# Fitting a minibinder to pyridoxine/pyridoxamine 5'-phosphate oxidase

The target is pyridoxine/pyridoxamine 5'-phosphate oxidase from Cyanothece sp.: MTISISDLRKDYRQQSLSETEVDPNPLQQFQTWFKQAIEAEILEPNAMTLATLSREGKPAARIVLLKEVDDRGFTFFTNYKSRKGEELAHDPWAALVFWWAELERQVRIEGSVSQVSAADSDRYFSSRPWGSRLGAWASEQSKAITGREVLEQNLRALEQEYRDREVPRPPHWGGYRLSPTLIEFWQGRPNRLHDRLCYRLQGDQWQLERLSP

The starting design is a 70-residue minibinder: SNGLTFNPMFILLQLLEEFRDKVAEAGGDMAKKLALLEEYSAIIRKKMEDNGADDEKLFQALVRRMERAV

Predicted structure:
Amino acid sequence: MTISISDLRKDYRQQSLSETEVDPNPLQQFQTWFKQAIEAEILEPNAMTLATLSREGKPAARIVLLKEVDDRGFTFFTNYKSRKGEELAHDPWAALVFWWAELERQVRIEGSVSQVSAADSDRYFSSRPWGSRLGAWASEQSKAITGREVLEQNLRALEQEYRDREVPRPPHWGGYRLSPTLIEFWQGRPNRLHDRLCYRLQGDQWQLERLSP
Amino acid sequence: SNGLTFNPMFILLQLLEEFRDKVAEAGGDMAKKLALLEEYSAIIRKKMEDNGADDEKLFQALVRRMERAV
Repeated sequence: MTISISDLRKDYRQQSLSETEVDPNPLQQFQTWFKQAIEAEILEPNAMTLATLSREGKPAARIVLLKEVDDRGFTFFTNYKSRKGEELAHDPWAALVFWWAELERQVRIEGSVSQVSAADSDRYFSSRPWGSRLGAWASEQSKAITGREVLEQNLRALEQEYRDREVPRPPHWGGYRLSPTLIEFWQGRPNRLHDRLCYRLQGDQWQLERLSP
Repeated sequence: SNGLTFNPMFILLQLLEEFRDKVAEAGGDMAKKLALLEEYSAIIRKKMEDNGADDEKLFQALVRRMERAV
């Protein structure tokens, strides 16, 4: 029997979040919820808010795309020279927020940020489709241009240059990993009695607590 | 290696991105778009089988995402 997407979203939305049923490893629990977001056809389930600190200590935030998750944490790729890259270089602490509205689910993550190795950035870059690799060269974040046709002209020139060669990774493009110390799973429930399960890293062990809604 | 691992779900999302780009390049050529749908559905099924997953719910969700782009 085929379940409709509306019924699947309703099923996930109605689930409770139980301390005895969640994974003791919050990275595995995240991956369970991430798979469910994909199954429920959440548009761009890997979109997340990245919150950073300015040099003045004020919050700054924008959407980035999650590109990898494993037991070491949450990885995204960006221009190291962008505002967010400069802020992370200065103060390597950040927060991430996922919001999957159709499932009434939120995930909040806090932790330290470091660049992944150049070798890891090279490996990820080389795994991407050719057009995406050229796109990384063609664009410059936060730089004013006269119009979109400049991007298209740059891309065409790069297509000619790299038709028969490997595309190297731009040196200013690479990965950051947030190594989490806090991950909170939030499930909307009736009567504002939402489930909030928070994992905190203490030493090398995750400690799980239920928080008041 | 001790580098980044390629989580299967992110590989599948990358395949969807490739599919969308190729469908956009096909313009109004519906026969090409339908051929791409069949091709990428097979690629995704094989990737899921290679990872030991017979997860019909996930597969159908991925196919429906591709069908919307056609």

The site centers on a target helix that displays hydrophobic F34 and I38 among the polar Q31, K35 and E39. The loop after it carries acidic E41. Nearby lie the target's L66 to V69 stretch, which includes K67, and a segment running from R123 to P129. The binder lays helix 1 across F34 and these two stretches, while helix 3 meets the target around I38, E39 and E41.

Every structure and binding outcome here comes from computational prediction, not measurement. Each candidate is made from the baseline, the best design so far, and ranked against it.

## Helix 1 and the N-terminal loop

The first candidate combines F10L and I11R in helix 1. The binder's F10 rests against target F34 and L66 through V69, while I11 has no lasting contact with the target.

The pair is predicted to improve binding and becomes the baseline. L10 keeps the same partners except V69, R11 stays free of the target, and binder L13 picks up target P45 and N46. The smaller leucine may let the helix settle more comfortably, though the effects of the two substitutions cannot be separated.

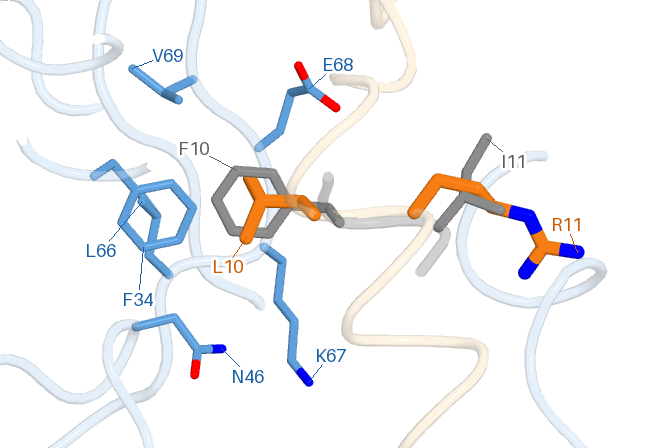
F10L and I11R beside target F34, N46 and L66 through V69, with old side chains in gray, new ones in orange and target residues in blue. Only one of the repeated predictions is pictured each time, with dashes for its possible hydrogen bonds; the text counts only contacts that most of the models share.

Next, S1W puts a large aromatic group at the binder's N-terminus, where serine has no regular partner.

Computed binding is essentially unchanged, so serine stays. W1 lies against target R72 and R123, but binder T5 loses touch with target D70. A contact made by a flexible chain end may be worth little.

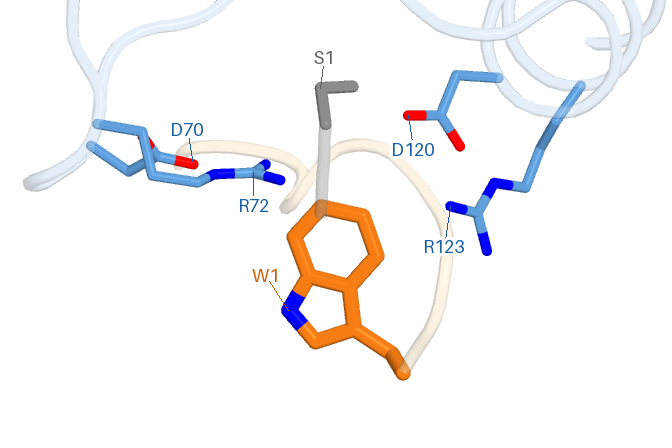
S1W near target R72 and R123, with the old binder laid onto the new pose.

Three helix 1 substitutions arrive together in L10I, Q14N and E17R. In the baseline, L10 sits against target F34 and L66 through E68, Q14 hydrogen-bonds to target S127, and E17 forms salt bridges with target K67 and R128.

This candidate is expected to be a weaker binder and is set aside. I10 keeps leucine's partners, but N14 only grazes target K67 and Y124, and R17 brings a positive charge close to K67. Trading salt bridges for repulsion is a plausible cause, although the other substitutions may contribute.

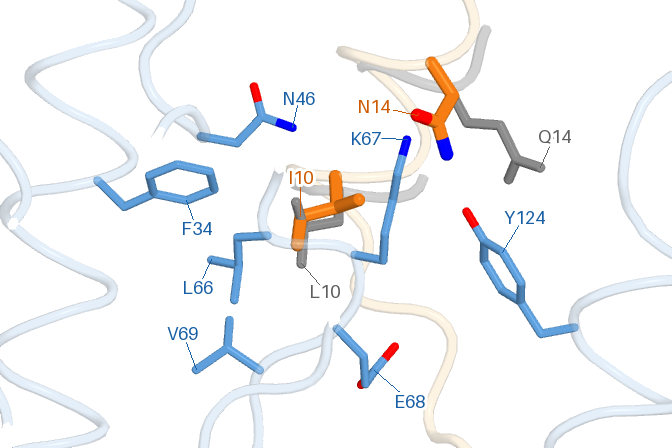
L10I and Q14N with target F34, L66, K67, E68 and Y124.

F6I changes the start of helix 1. In the current baseline, F6 engages the target only through its backbone, which hydrogen-bonds to target E68.

Computed binding goes up, and I6 is carried forward. Its side chain nestles against target F30, F34 and V69, and its backbone hydrogen-bonds to target Q31. The compact, branched isoleucine appears to fit a hydrophobic patch that the ring was not using, which may outweigh some contacts lost by the N-terminal loop.

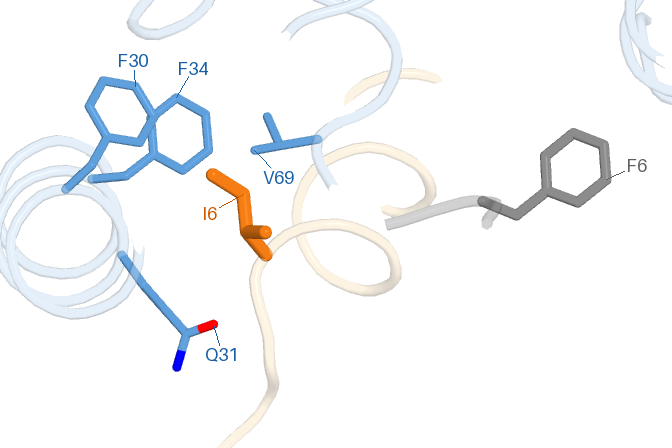
F6I among target F30, Q31, F34 and V69, with the old binder laid onto the new pose.

## Along the target helix around F34 and I38

L13W enlarges a helix 1 residue that touches target F34, P45 and N46.

Predicted binding holds level, and the baseline keeps leucine. W13 retains those partners, adds target I38 and hydrogen-bonds to N46. However, the binder shifts, and its I6 loses contact with target F30 and the hydrogen bond to Q31. Gains around the large ring seem to be offset farther along the helix.

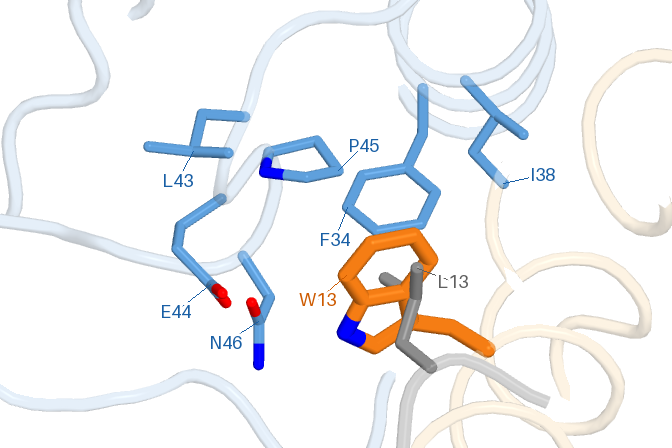
L13W with target F34, I38, P45 and N46.

On helix 3, A61N replaces a small side chain that leans on target E39.

The candidate is expected to bind about as well as the baseline, so alanine remains. N61 hydrogen-bonds to the backbone of target I38 and touches E41, while binder M9 comes away from target F34 and I38. The new polar contact may simply balance the lost hydrophobic ones.

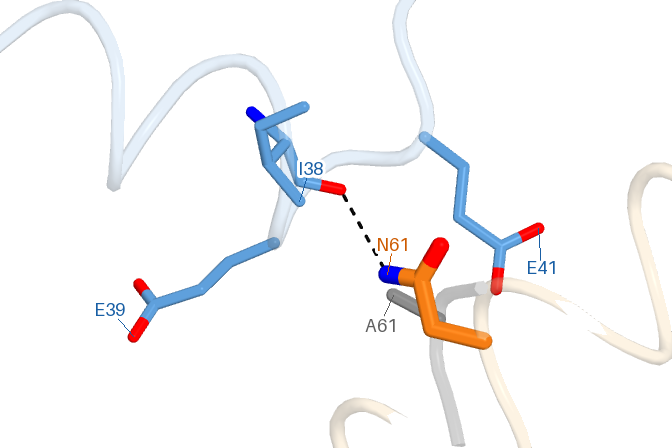
A61N beside target I38, E39 and E41.

The next candidate pairs T5H in the N-terminal loop with K57N in helix 3. T5 rests on target Q31, and K57 lies against target E39.

Together they are predicted to impair binding, and neither is kept. H5 merely brushes target E68, and N57 does the same with target T2 and I3. Binder I6 also leaves target F30 and F34 and meets Y124. That displacement could explain the drop, but it cannot be pinned on either substitution.

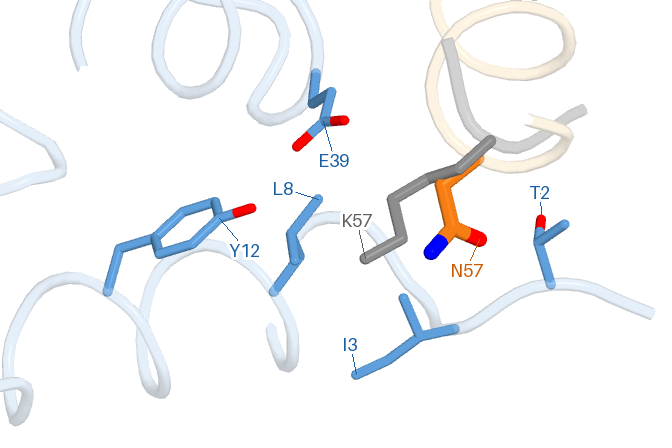
K57N with target T2, I3, L8, Y12 and E39.

Q14D, L58I and R65M span both contact helices. In this baseline, Q14 only skims target Y124 and S127 through P129, and L58 touches target I38. R65 lies against target I38 and E41 and hydrogen-bonds to the target backbone at A37, I38, I42 and L43.

The result is expected to be a stronger binder, and all three substitutions enter the baseline. D14 forms salt bridges with target K67 and R128 and a hydrogen bond with Y124. I58 spreads across target K35, I38 and E39, while M65 keeps only target E41. Binder R11 now hydrogen-bonds to the backbone of target K67. An acid placed between two basic residues is an appealing explanation, though this candidate does not isolate it.

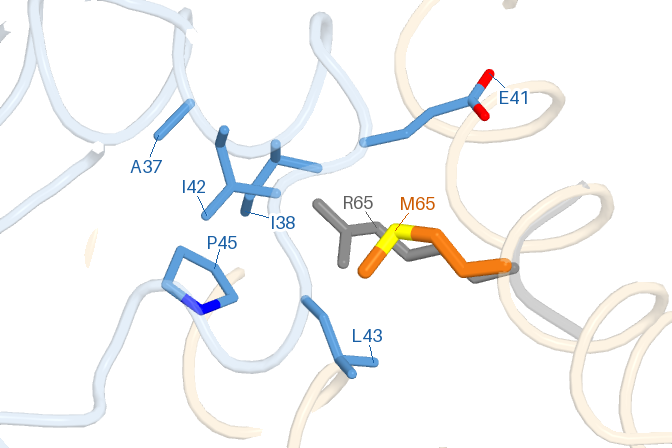
R65M beside target A37, I38, E41, I42 and L43.

I58F then changes the newly placed isoleucine, which contacts target K35, I38 and E39.

This substitution is predicted to improve binding, so F58 joins the baseline. The ring lies against target K35 and I38 and gains no new partner, so the contacts alone do not explain the result. Its broad face may cover I38 and the hydrocarbon part of K35 more fully.

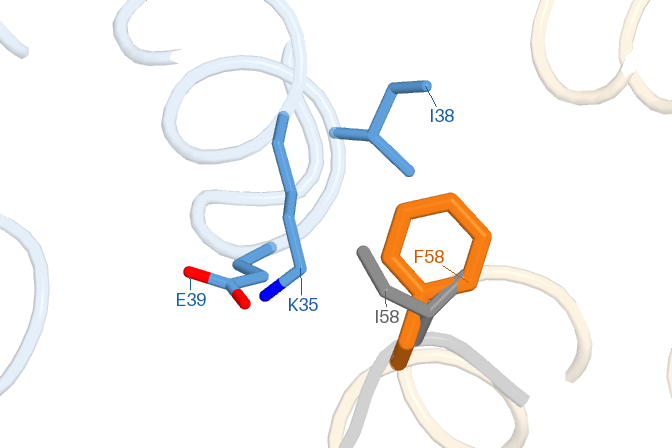
I58F with target K35, I38 and E39.

## Helices 3 and 2

K57V, A61K and R68Y alter the side of helix 3 that faces the target's acids. K57 forms a salt bridge with target E39, which binder A61 also touches. R68 makes a salt bridge with target E41 and a hydrogen bond to its backbone, while sitting near the like-charged target R9.

Computed binding goes down, and the baseline stands. V57 has no stable contact, K61 forms a salt bridge with target E41, and Y68 hydrogen-bonds to E41 and touches target L43. On helix 1, M9 loses target F34 and L13 loses target I38. The new interactions apparently fail to repay the lost salt bridges and packing, with each substitution's share unknown.

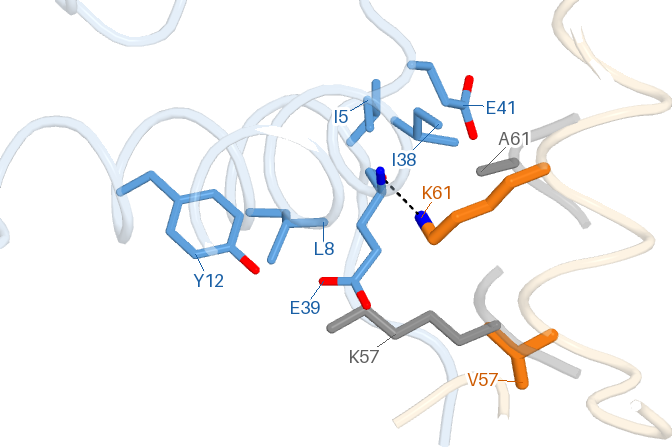
A61K and K57V with target L8, I38, E39 and E41.

I43K puts a charge on the binder's helix 2, where I43 makes no persistent contact with the target.

There is no appreciable change in computed binding, and isoleucine is retained. K43 does not engage the target either, which suggests that this position is too far from the interface to matter much.

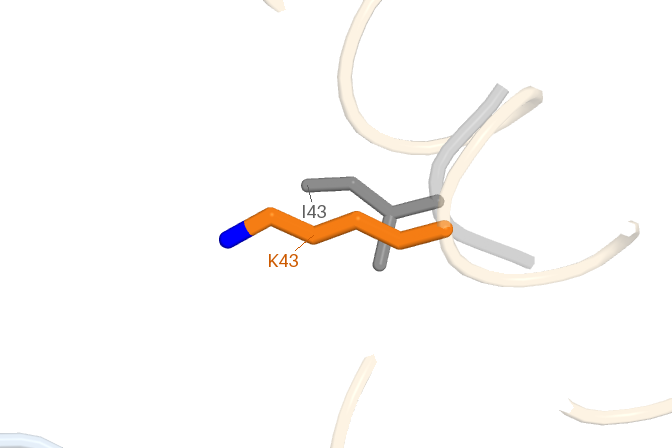
I43K on the binder, with no target residue close enough to be drawn.

## The middle of helix 1

L13S swaps in a small polar side chain where leucine now contacts target F34, I38, P45 and N46.

This candidate is expected to be a far weaker binder and is dropped. S13 hydrogen-bonds to target K67 but gives up all of leucine's contacts, and binder M9 loses target F34 and K35. Since tryptophan is tolerated here and serine is not, the position probably needs hydrophobic bulk.

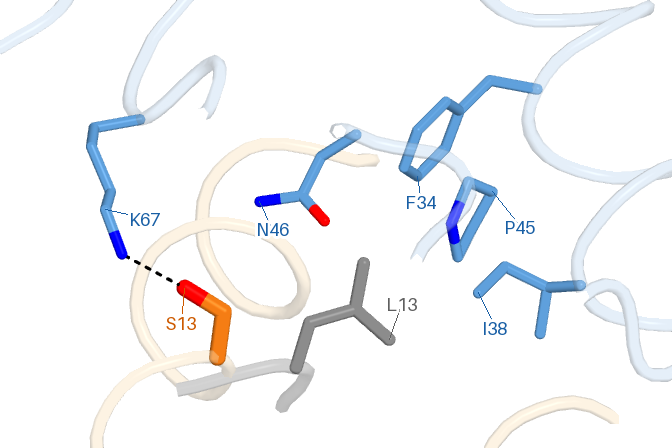
L13S with target F34, I38, P45, N46 and K67.

D14R reverses the charge of the binder aspartate that pairs with target K67 and R128 and hydrogen-bonds to Y124.

Computed binding goes down slightly, so D14 stays. R14 hydrogen-bonds to target Y124 and S127, but the aspartate's salt bridges disappear, as does the one between binder E17 and target R128. This basic patch seems to prefer an acid, with arginine's hydrogen bonds perhaps softening the penalty.

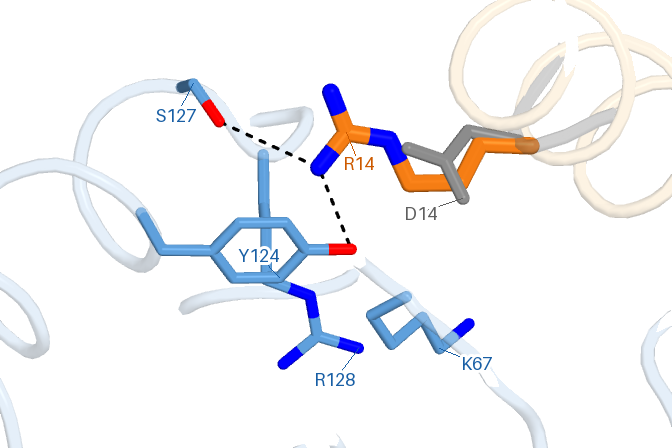
D14R among target K67, Y124, S127 and R128.

## The target loop at E41

R64E and M65K change neighbors on helix 3. Both original residues lie against target E41, and R64 also forms a salt bridge with it.

The pair is predicted to impair binding severely and is not adopted. E64 no longer holds the target, and K65 touches target E41 without forming a salt bridge. Farther away, binder I6 loses target F30 and M9 loses target F34. An acid at position 64 may be repelled by E41 and unsettle the wider interface, although M65K could share the blame.

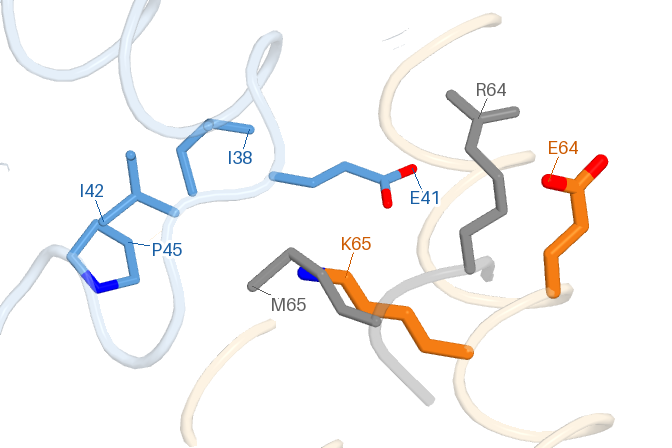
M65K and R64E with target I38, E41, I42 and P45.

## What this target wants from a binder

The best design overall is the baseline established by I58F: SNGLTINPMLRLLDLLEEFRDKVAEAGGDMAKKLALLEEYSAIIRKKMEDNGADDEKFFQALVRMMERAV

It differs from the start by F6I, F10L, I11R, Q14D, L58F and R65M. It is expected to be a far stronger binder, and its interface is predicted with confidence.

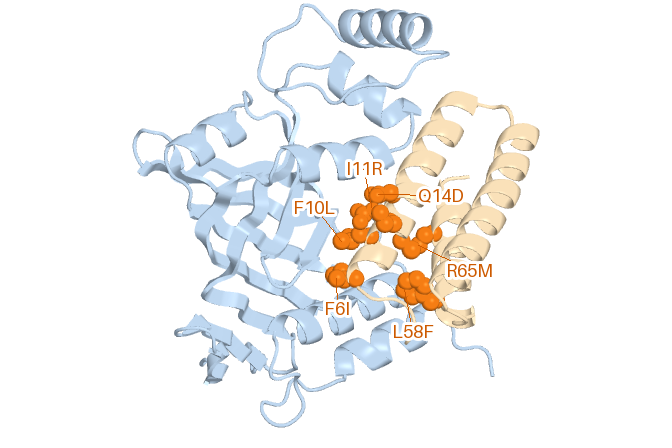
The whole final complex, with the target in pale blue, the binder in pale orange and side chains that differ from the start as orange spheres.

The predictions favor a hydrophobic center over target F34 and I38, supplied by binder I6, M9, L10 and L13 on helix 1 and F58 and L62 on helix 3. Shape matters: isoleucine outranks phenylalanine at position 6, while the reverse holds at 58. Position 13 appears to need a substantial nonpolar side chain, though tryptophan offers no advantage over leucine.

Around that center, the predictions favor complementary charges. Binder D14 and E17 face target K67 and R128, while binder K57, R64 and R68 face target E39 and E41. Among these positions, only 14 is changed on its own, so the others are less certain.

The changes to avoid, by the same predictions, are a small polar residue at binder position 13 and charge reversals at 14 and probably at 17 and 64. Extra contacts from the N-terminus bring no computed benefit, and new contacts elsewhere seem to count for little when they come with a looser fit of helix 1 against target F30, F34 and I38.